The target is the AAA+ lid domain of an AAA ATPase from a bony vertebrate. Its binding site is the exposed face of a helix, where nonpolar side chains lie among charged ones, together with the loops on either side. The binder is a helical minibinder of 90 residues. Every structure and every effect on binding described here is a computational prediction, not a measurement.

Target sequence: MGQREQILKLILENESVDHSVNLVDVSRETDGFSGSDLREMCRDAALLCVRDFVHAQNDSPTEDFIRPIHQSDLQKAVGKMKKSKMAGGHGGLLHAALD

Starting binder sequence: SPALEAKERRDTRRLTRIIVRYHRSLVGDARITRKFRRVLERALALGDPERAARLLRRFFAKHGLSEIPAAQVIYLVVAQYESIARARAQ

In silico complex, binder last:
Amino acid sequence: MGQREQILKLILENESVDHSVNLVDVSRETDGFSGSDLREMCRDAALLCVRDFVHAQNDSPTEDFIRPIHQSDLQKAVGKMKKSKMAGGHGGLLHAALD
Amino acid sequence: SPALEAKERRDTRRLTRIIVRYHRSLVGDARITRKFRRVLERALALGDPERAARLLRRFFAKHGLSEIPAAQVIYLVVAQYESIARARAQ
């Protein structure tokens, strides 16, 4: 049973998500992630879509369109969260600044 | 400068239309969408990105809208304020 997969589906159920996104793969890569971690991850992925919109305005012409979340957005967000968890929780030297 | 202020108004109106269309596609309730447009216009007129963000967070919390659309809208509003600040510094 993929509990993290079901959490991801719920977080993203009302979001613009590309049809090729594979949440099974995302759930496999997020072992040990809390529901809060998964929500932050999806938020970060969604922010890449609006960041691209902002950047595209500098490269006119700009479509009046915020693109859907793609697998690469989620993969980047997973990597960012893993990096943050290592720095904040298990690095030893950085653990003292956890508060 | 009048020309810079006119451009800022045009960019702000364009951004407002884009955000409202995006929000409408997610919410689907015309009354809430009209309220959102008014709140968004106020947020962009406040001149203070932190006050704007707080106003928008209150609106989203009141109407039960999820964290993701709220974060996206706030990002876009803050980016508009940053663009205005950069243009004025030139």

The binder lays helix 4 along the target helix spanning C42 to Q57, while its helix 1 reaches the target loop around D64 and I66. Each design is made from the current lead, initially the starting binder, and compared with it.

## Design 1: I68Y

Binder I68, on helix 4, rests against target E15, C42 and R43. Swap in tyrosine and the binder is predicted to be far weaker. It adopts a different pose, with Y68 against target E40 and D44. The aromatic ring probably cannot fit where the compact isoleucine sits.

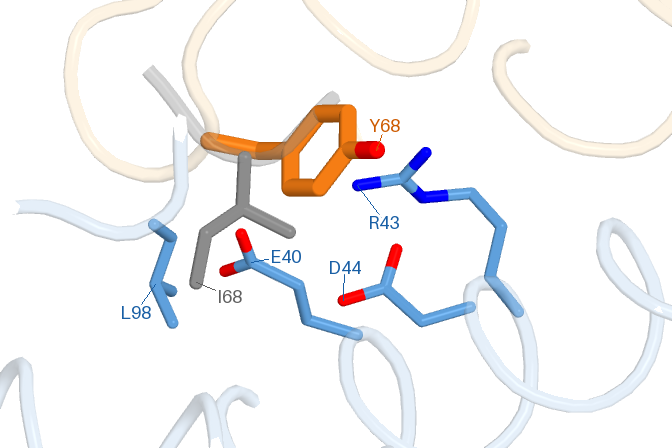
I68Y near target E40, R43 and D44, with the old binder overlaid on the new pose (old side chain gray, new one orange, target residues blue). Only one of the repeated predictions is pictured each time, with dashes for its possible hydrogen bonds; only those that persist from model to model count as bonds in the text.

## Design 2: Q72E and L76V

Binder Q72 hydrogen-bonds to the backbone of target A46 and lies against A46 and V50; L76, one turn along, touches target V50 and F53. Predicted binding after Q72E and L76V is far worse than the current lead's, and no reliable pose emerges. Glutamate cannot donate a hydrogen bond as the amide can, and valine has less reach than leucine, so either could be responsible.

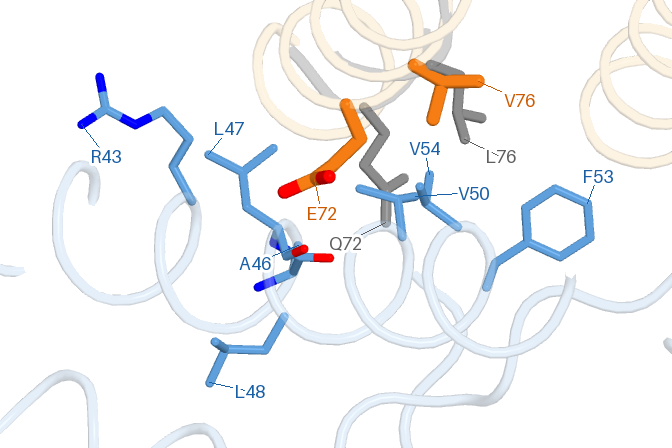
Q72E and L76V overlaid on the earlier pose, beside target A46, V50 and F53.

## Design 3: Q72R and L76Y

Here the same pair, which meets target A46, V50 and F53, is enlarged. With Q72R and L76Y, the binder is expected to bind far worse. It has no dependable placement on the target. Crowding between the helices is plausible, though the two effects cannot be separated.

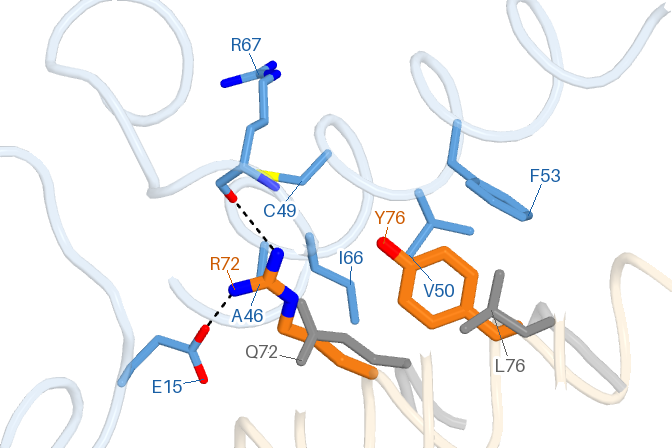
Q72R and L76Y with target A46, C49, V50 and F53.

## Design 4: I68K

Lysine replaces the binder isoleucine that nestles among target E15, C42 and R43. Modelled binding deteriorates sharply against the current lead, and the binding mode becomes uncertain. Although lysine might pair with E15, it would also bring positive charge near R43 and give up a branched nonpolar surface.

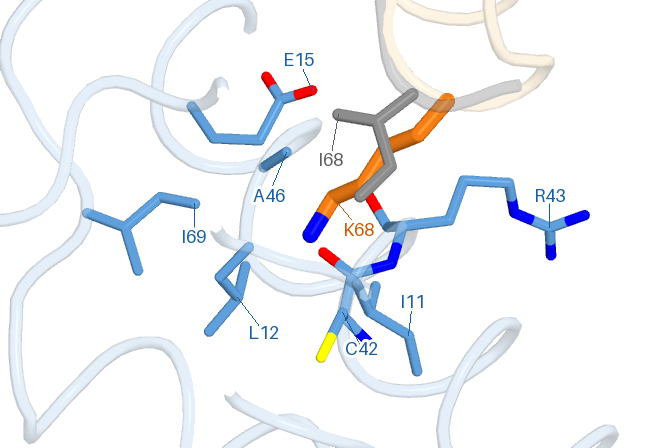
I68K overlaid on the earlier pose, among target I11, E15, C42 and R43.

## Design 5: Y75H

Binder Y75 spreads across target L47, V50 and R51 from the middle of helix 4. With Y75H in place, the target is predicted to be engaged far less well. The pose changes, and H75 makes no lasting contact. The smaller, more polar ring is probably a poor cover for this largely hydrophobic patch.

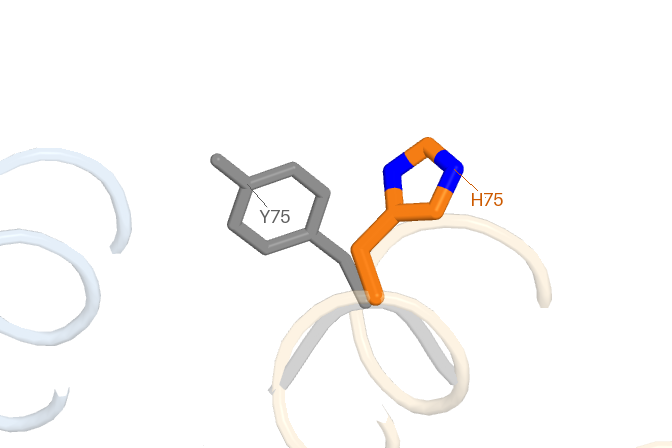
Y75H with the old binder overlaid on the new pose, and no target residue near enough to draw.

## Design 6: R21Y and Q72Y

Binder R21, on helix 1, hydrogen-bonds to the backbone of target D64, as Q72 does to that of A46. Against the current lead, the double tyrosine design is computed to be far worse. No trustworthy complex forms in the model. Losing the backbone bonds could explain this, as could the bulk of either ring.

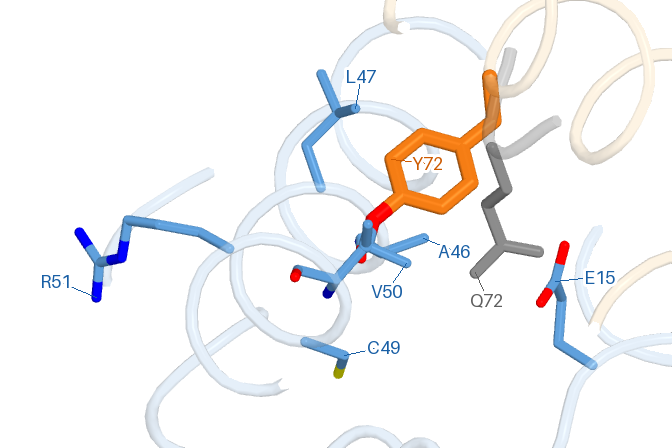
Q72Y with target A46, L47, C49 and V50.

## Design 7: I68M

Methionine offers a longer, flexible alternative to binder I68 at target E15, C42 and R43. Put it in and the prediction is a far weaker binder. The pose shifts and M68 meets target E40 instead, while binder R14 gains a hydrogen bond to the backbone of target E63. Hydrophobicity alone seems insufficient at position 68; shape probably matters too.

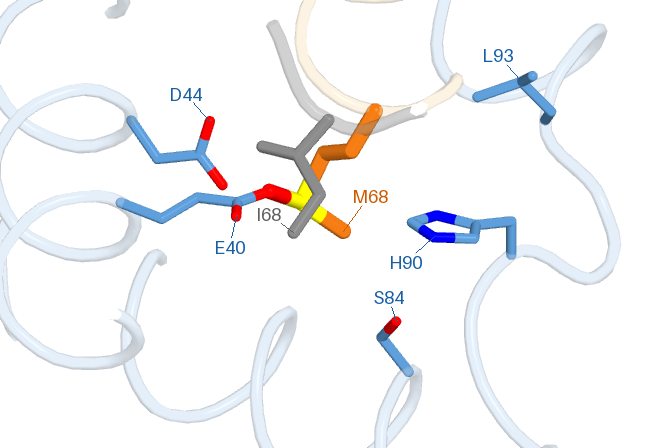
I68M near target E40 and D44, with the old binder overlaid on the new pose.

## Design 8: H63Y

Binder H63 sits on helix 3 and has no persistent contact with the target. Binding after H63Y is predicted to be far poorer than the current lead's. Y63 makes no such contact either, yet the pose moves: binder I18 and R21 let go of target D64, and I68 leaves target R43. The effect looks indirect, perhaps a disturbance of the binder's own helix packing.

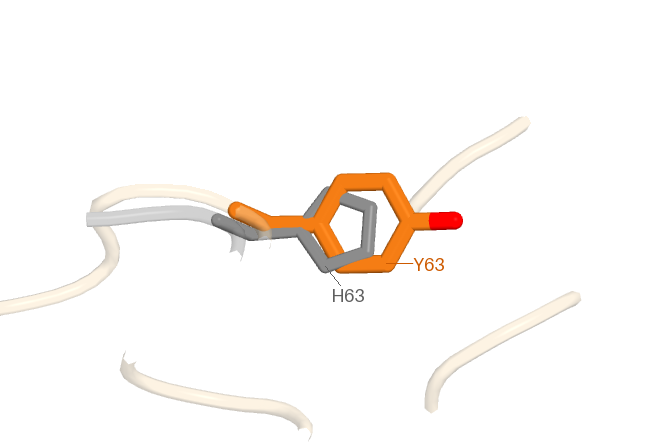
H63Y with the old binder overlaid on the new pose, and no target residue in drawing range.

## Design 9: L15F and I68L

Binder L15, on helix 1, only grazes target F53, while I68 sits against E15, C42 and R43. With L15F and I68L together, modelled binding ends up far worse. L68 keeps those neighbours and adds target A46, but F15 holds no contact, and binder I18 and R21 lose target D64. The trouble may lie in helix 1, although neither substitution is tested alone.

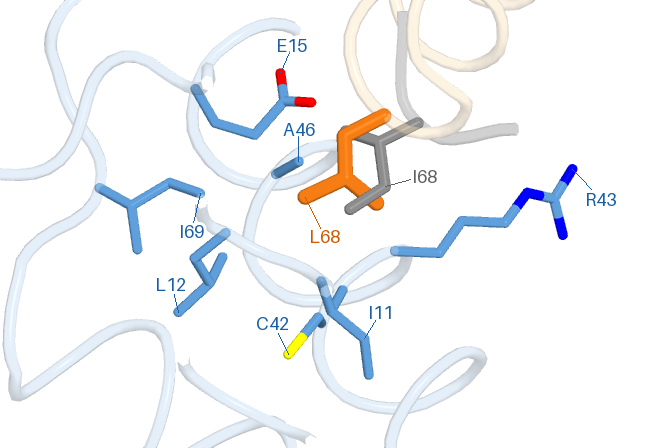
I68L among target E15, C42, R43 and A46.

## Design 10: L76F

This time binder L76, which leans on target V50 and F53, changes by itself to phenylalanine. Predicted binding declines relative to the current lead. F76 retains both partners and also reaches target V54 and I66. Touching more is evidently not the same as fitting better, and the ring may be too bulky here.

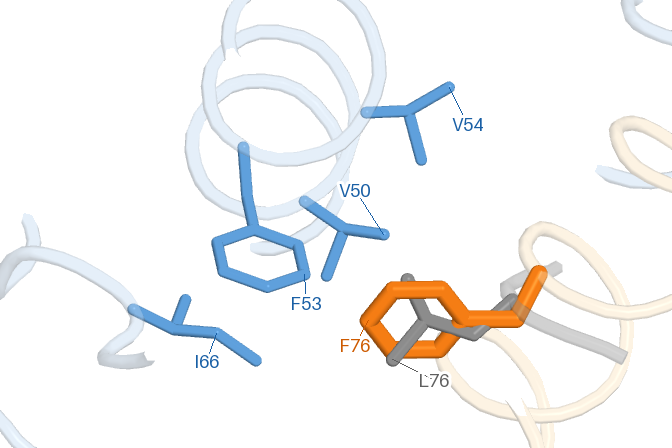
L76F with target V50, F53, V54 and I66.

## Design 11: A71V

Binder A71, on helix 4, touches target R43. With valine in its place, the target is expected to be engaged better than by the current lead. V71 keeps R43 and extends to target L47, so a little extra nonpolar contact is the likely benefit. This design becomes the current lead.

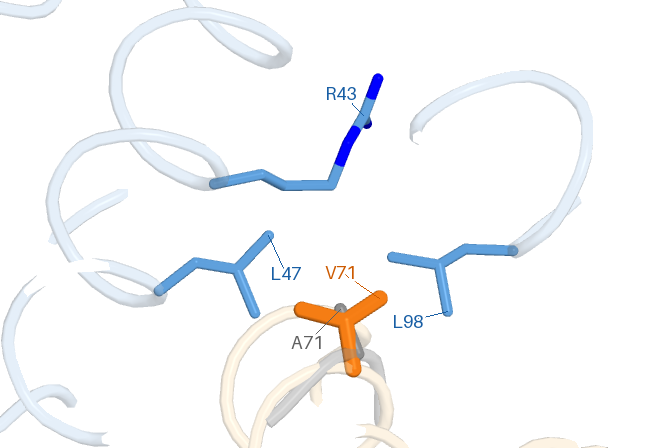
A71V beside target R43 and L47.

## Design 12: L76H

Histidine now replaces the binder leucine facing target V50 and F53. Compared with the current lead, L76H is computed to bind far worse. The model cannot place the binder with any assurance. Taken with L76F, this suggests that a ring fits poorly here and that polarity makes matters worse.

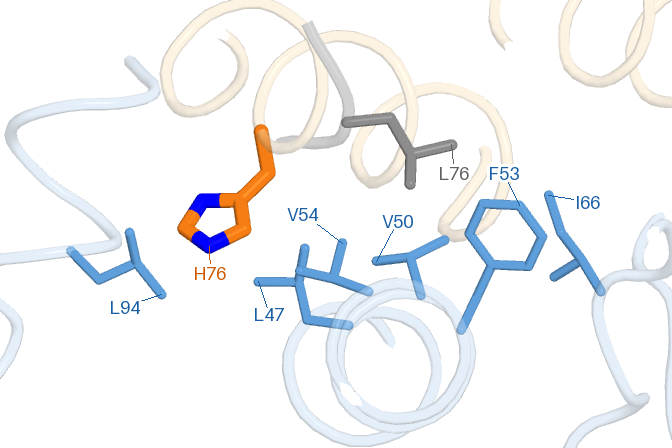
L76H overlaid on the earlier pose, near target V50, F53, V54 and I66.

## Design 13: P69G

Binder P69, near the start of helix 4, only brushes target E15 in the current lead. Exchange it for glycine and the binder is predicted to be stronger. G69 is just as marginal a contact, but binder L15 now settles against target F53. Removing the rigid proline may let the helices seat more comfortably. The current lead now carries A71V and P69G.

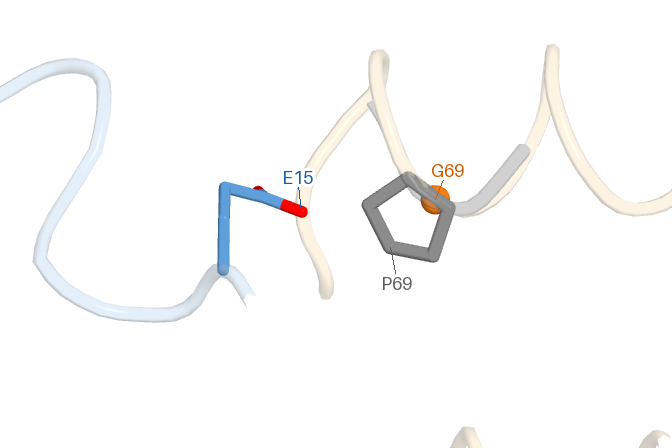
P69G beside target E15.

## Design 14: V71A

This substitution returns binder V71, which contacts target R43 and L47, to alanine. Predicted binding afterwards is on par with that of the current lead. A71 touches only R43, and binder L15 loses its hold on target F53. With G69 present, the valine's extra reach appears dispensable. The current lead stays as it is, with V71.

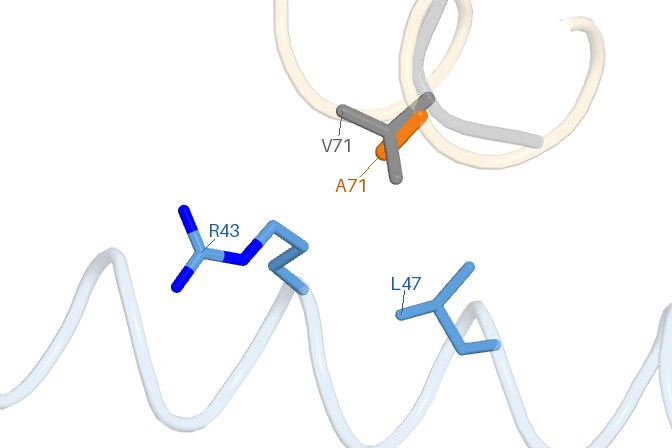
V71A beside target R43 and L47.

## Design 15: D29S and E41R

Neither binder D29, in a loop, nor E41, on helix 2, is in regular contact with the target. With D29S and E41R, the binder is expected to bind about as well as before. Both new residues also stay clear, which probably explains why the more positive charge matters little. Neither substitution is kept.

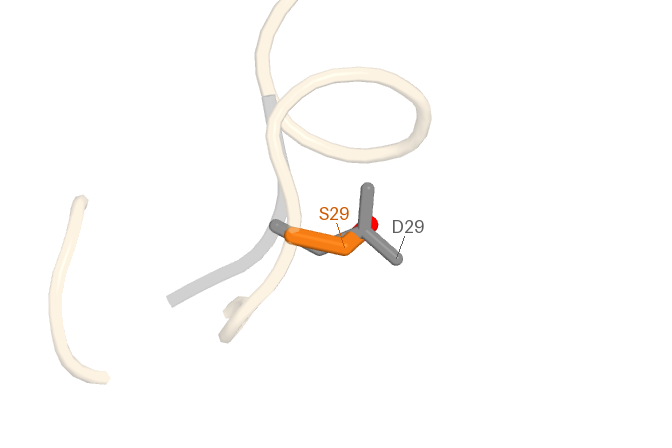
D29S, with no target residue close enough to draw.

## Design 16: R14Q and Q72L

In the current lead, binder R14 hydrogen-bonds to target Q57 and the E63 backbone and forms a salt bridge with D64. Q72 still bonds to the backbone of target A46. With R14Q and Q72L, modelled binding falls steeply, leaving no credible pose. Glutamine lacks the arginine's charge and leucine lacks a side-chain hydrogen-bond donor, so either loss could account for it.

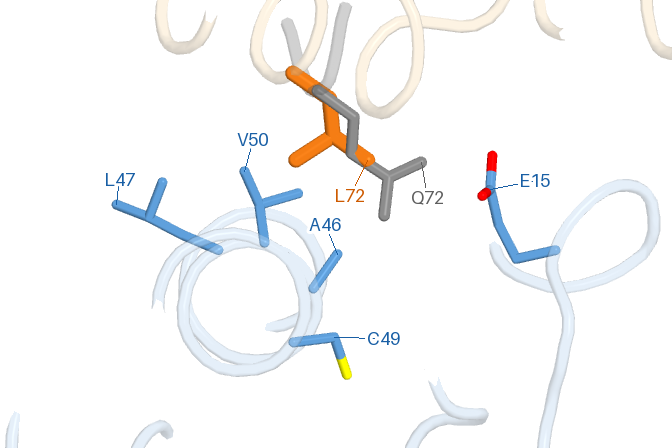
Q72L with target A46, L47, C49 and V50.

## Design 17: H23F and V71A

Binder H23, on helix 1, has no sustained target contact, while V71 touches target R43 and L47. With H23F and V71A in place, engagement is predicted to be better than the current lead's. F23 stays off the target, A71 gives up L47, and binder L15 and I18 lose target F53 and I66, respectively.

Since V71A alone made little difference to the same lead, H23F is the likely source of the gain. The contacts do not explain it, though phenylalanine might firm up the binder's own packing. This design becomes the current lead, carrying H23F and P69G, with alanine restored at 71.

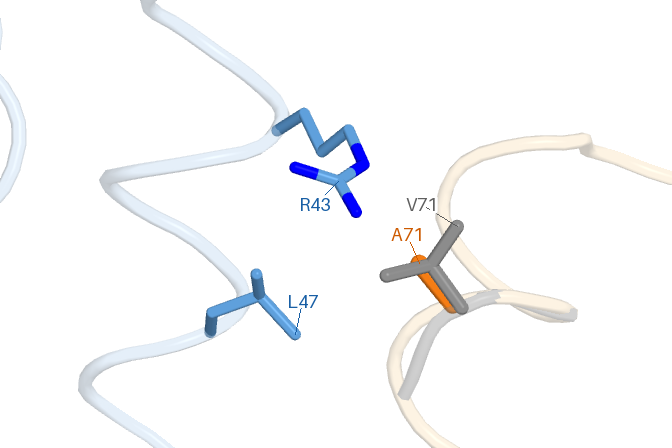
V71A with target R43 and L47.

## Design 18: G69Y

Tyrosine replaces binder G69, which just skims target E15. Set against the current lead, G69Y is computed to bind worse. Y69 makes no more of E15 than glycine does, and binder Y22 loses contact with target S16. The large side chain may nudge helix 1 away from that loop, and it is not kept.

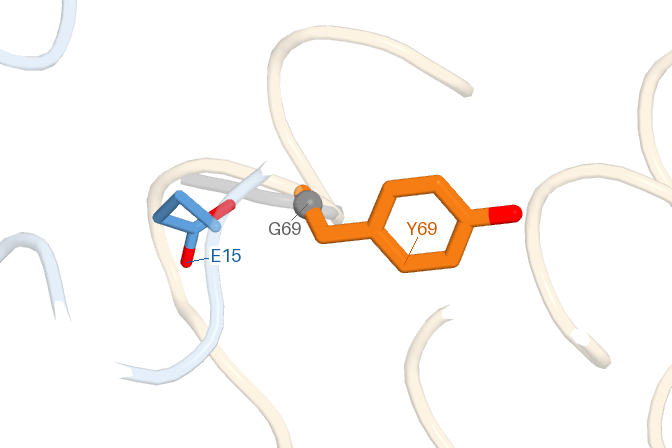
G69Y beside target E15.

## What the target wants

The best binder is design 17, which differs from the start by H23F and P69G. It is predicted to bind far better than the starting binder, and its interface is modelled with confidence.

Final binder sequence: SPALEAKERRDTRRLTRIIVRYFRSLVGDARITRKFRRVLERALALGDPERAARLLRRFFAKHGLSEIGAAQVIYLVVAQYESIARARAQ

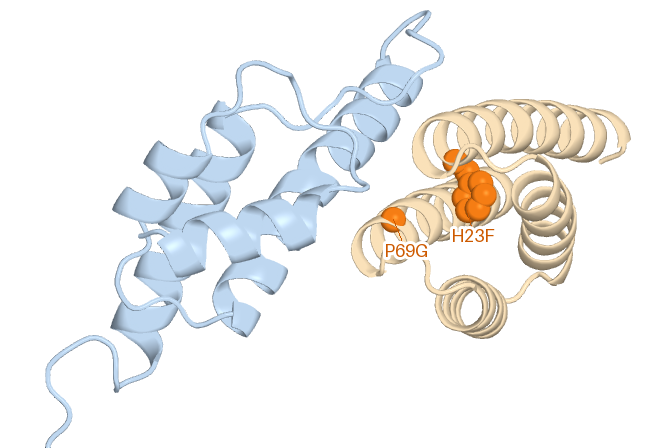
The final complex, with the target pale blue, the binder pale orange and the side chains that differ from the start as orange spheres.

The predictions favor a closely fitted helix 4. Binder position 68 prefers isoleucine against target E15, C42 and R43. Position 75 prefers tyrosine to histidine across target L47, V50, R51 and V54, and position 76 prefers leucine against V50 and F53. Small nonpolar residues flank these: alanine or valine at 71 by target R43, and alanine at 79 by V54. Binder Q72 appears worth keeping for its bond to the A46 backbone, although it is only ever changed alongside another residue.

Helix 1 and a binder loop secure the edges. Binder R14 hydrogen-bonds to target Q57, and R21 holds D64 by both backbone and charge. Binder I18 lies on target F53 and D64, Y22 on S16 and I66, and L26 on E15 and S16, while S66 hydrogen-bonds to E15. These roles rest mainly on the modelled structure, as none of these residues is substituted alone.

The predictions disfavor long, charged or aromatic side chains at binder position 68, rings at 76 and tyrosine at 63. They favor glycine over proline or tyrosine at 69, and probably phenylalanine at 23. Both retained substitutions make little or no contact with the target, so residues that may shape the binder deserve as much attention as those on its binding face.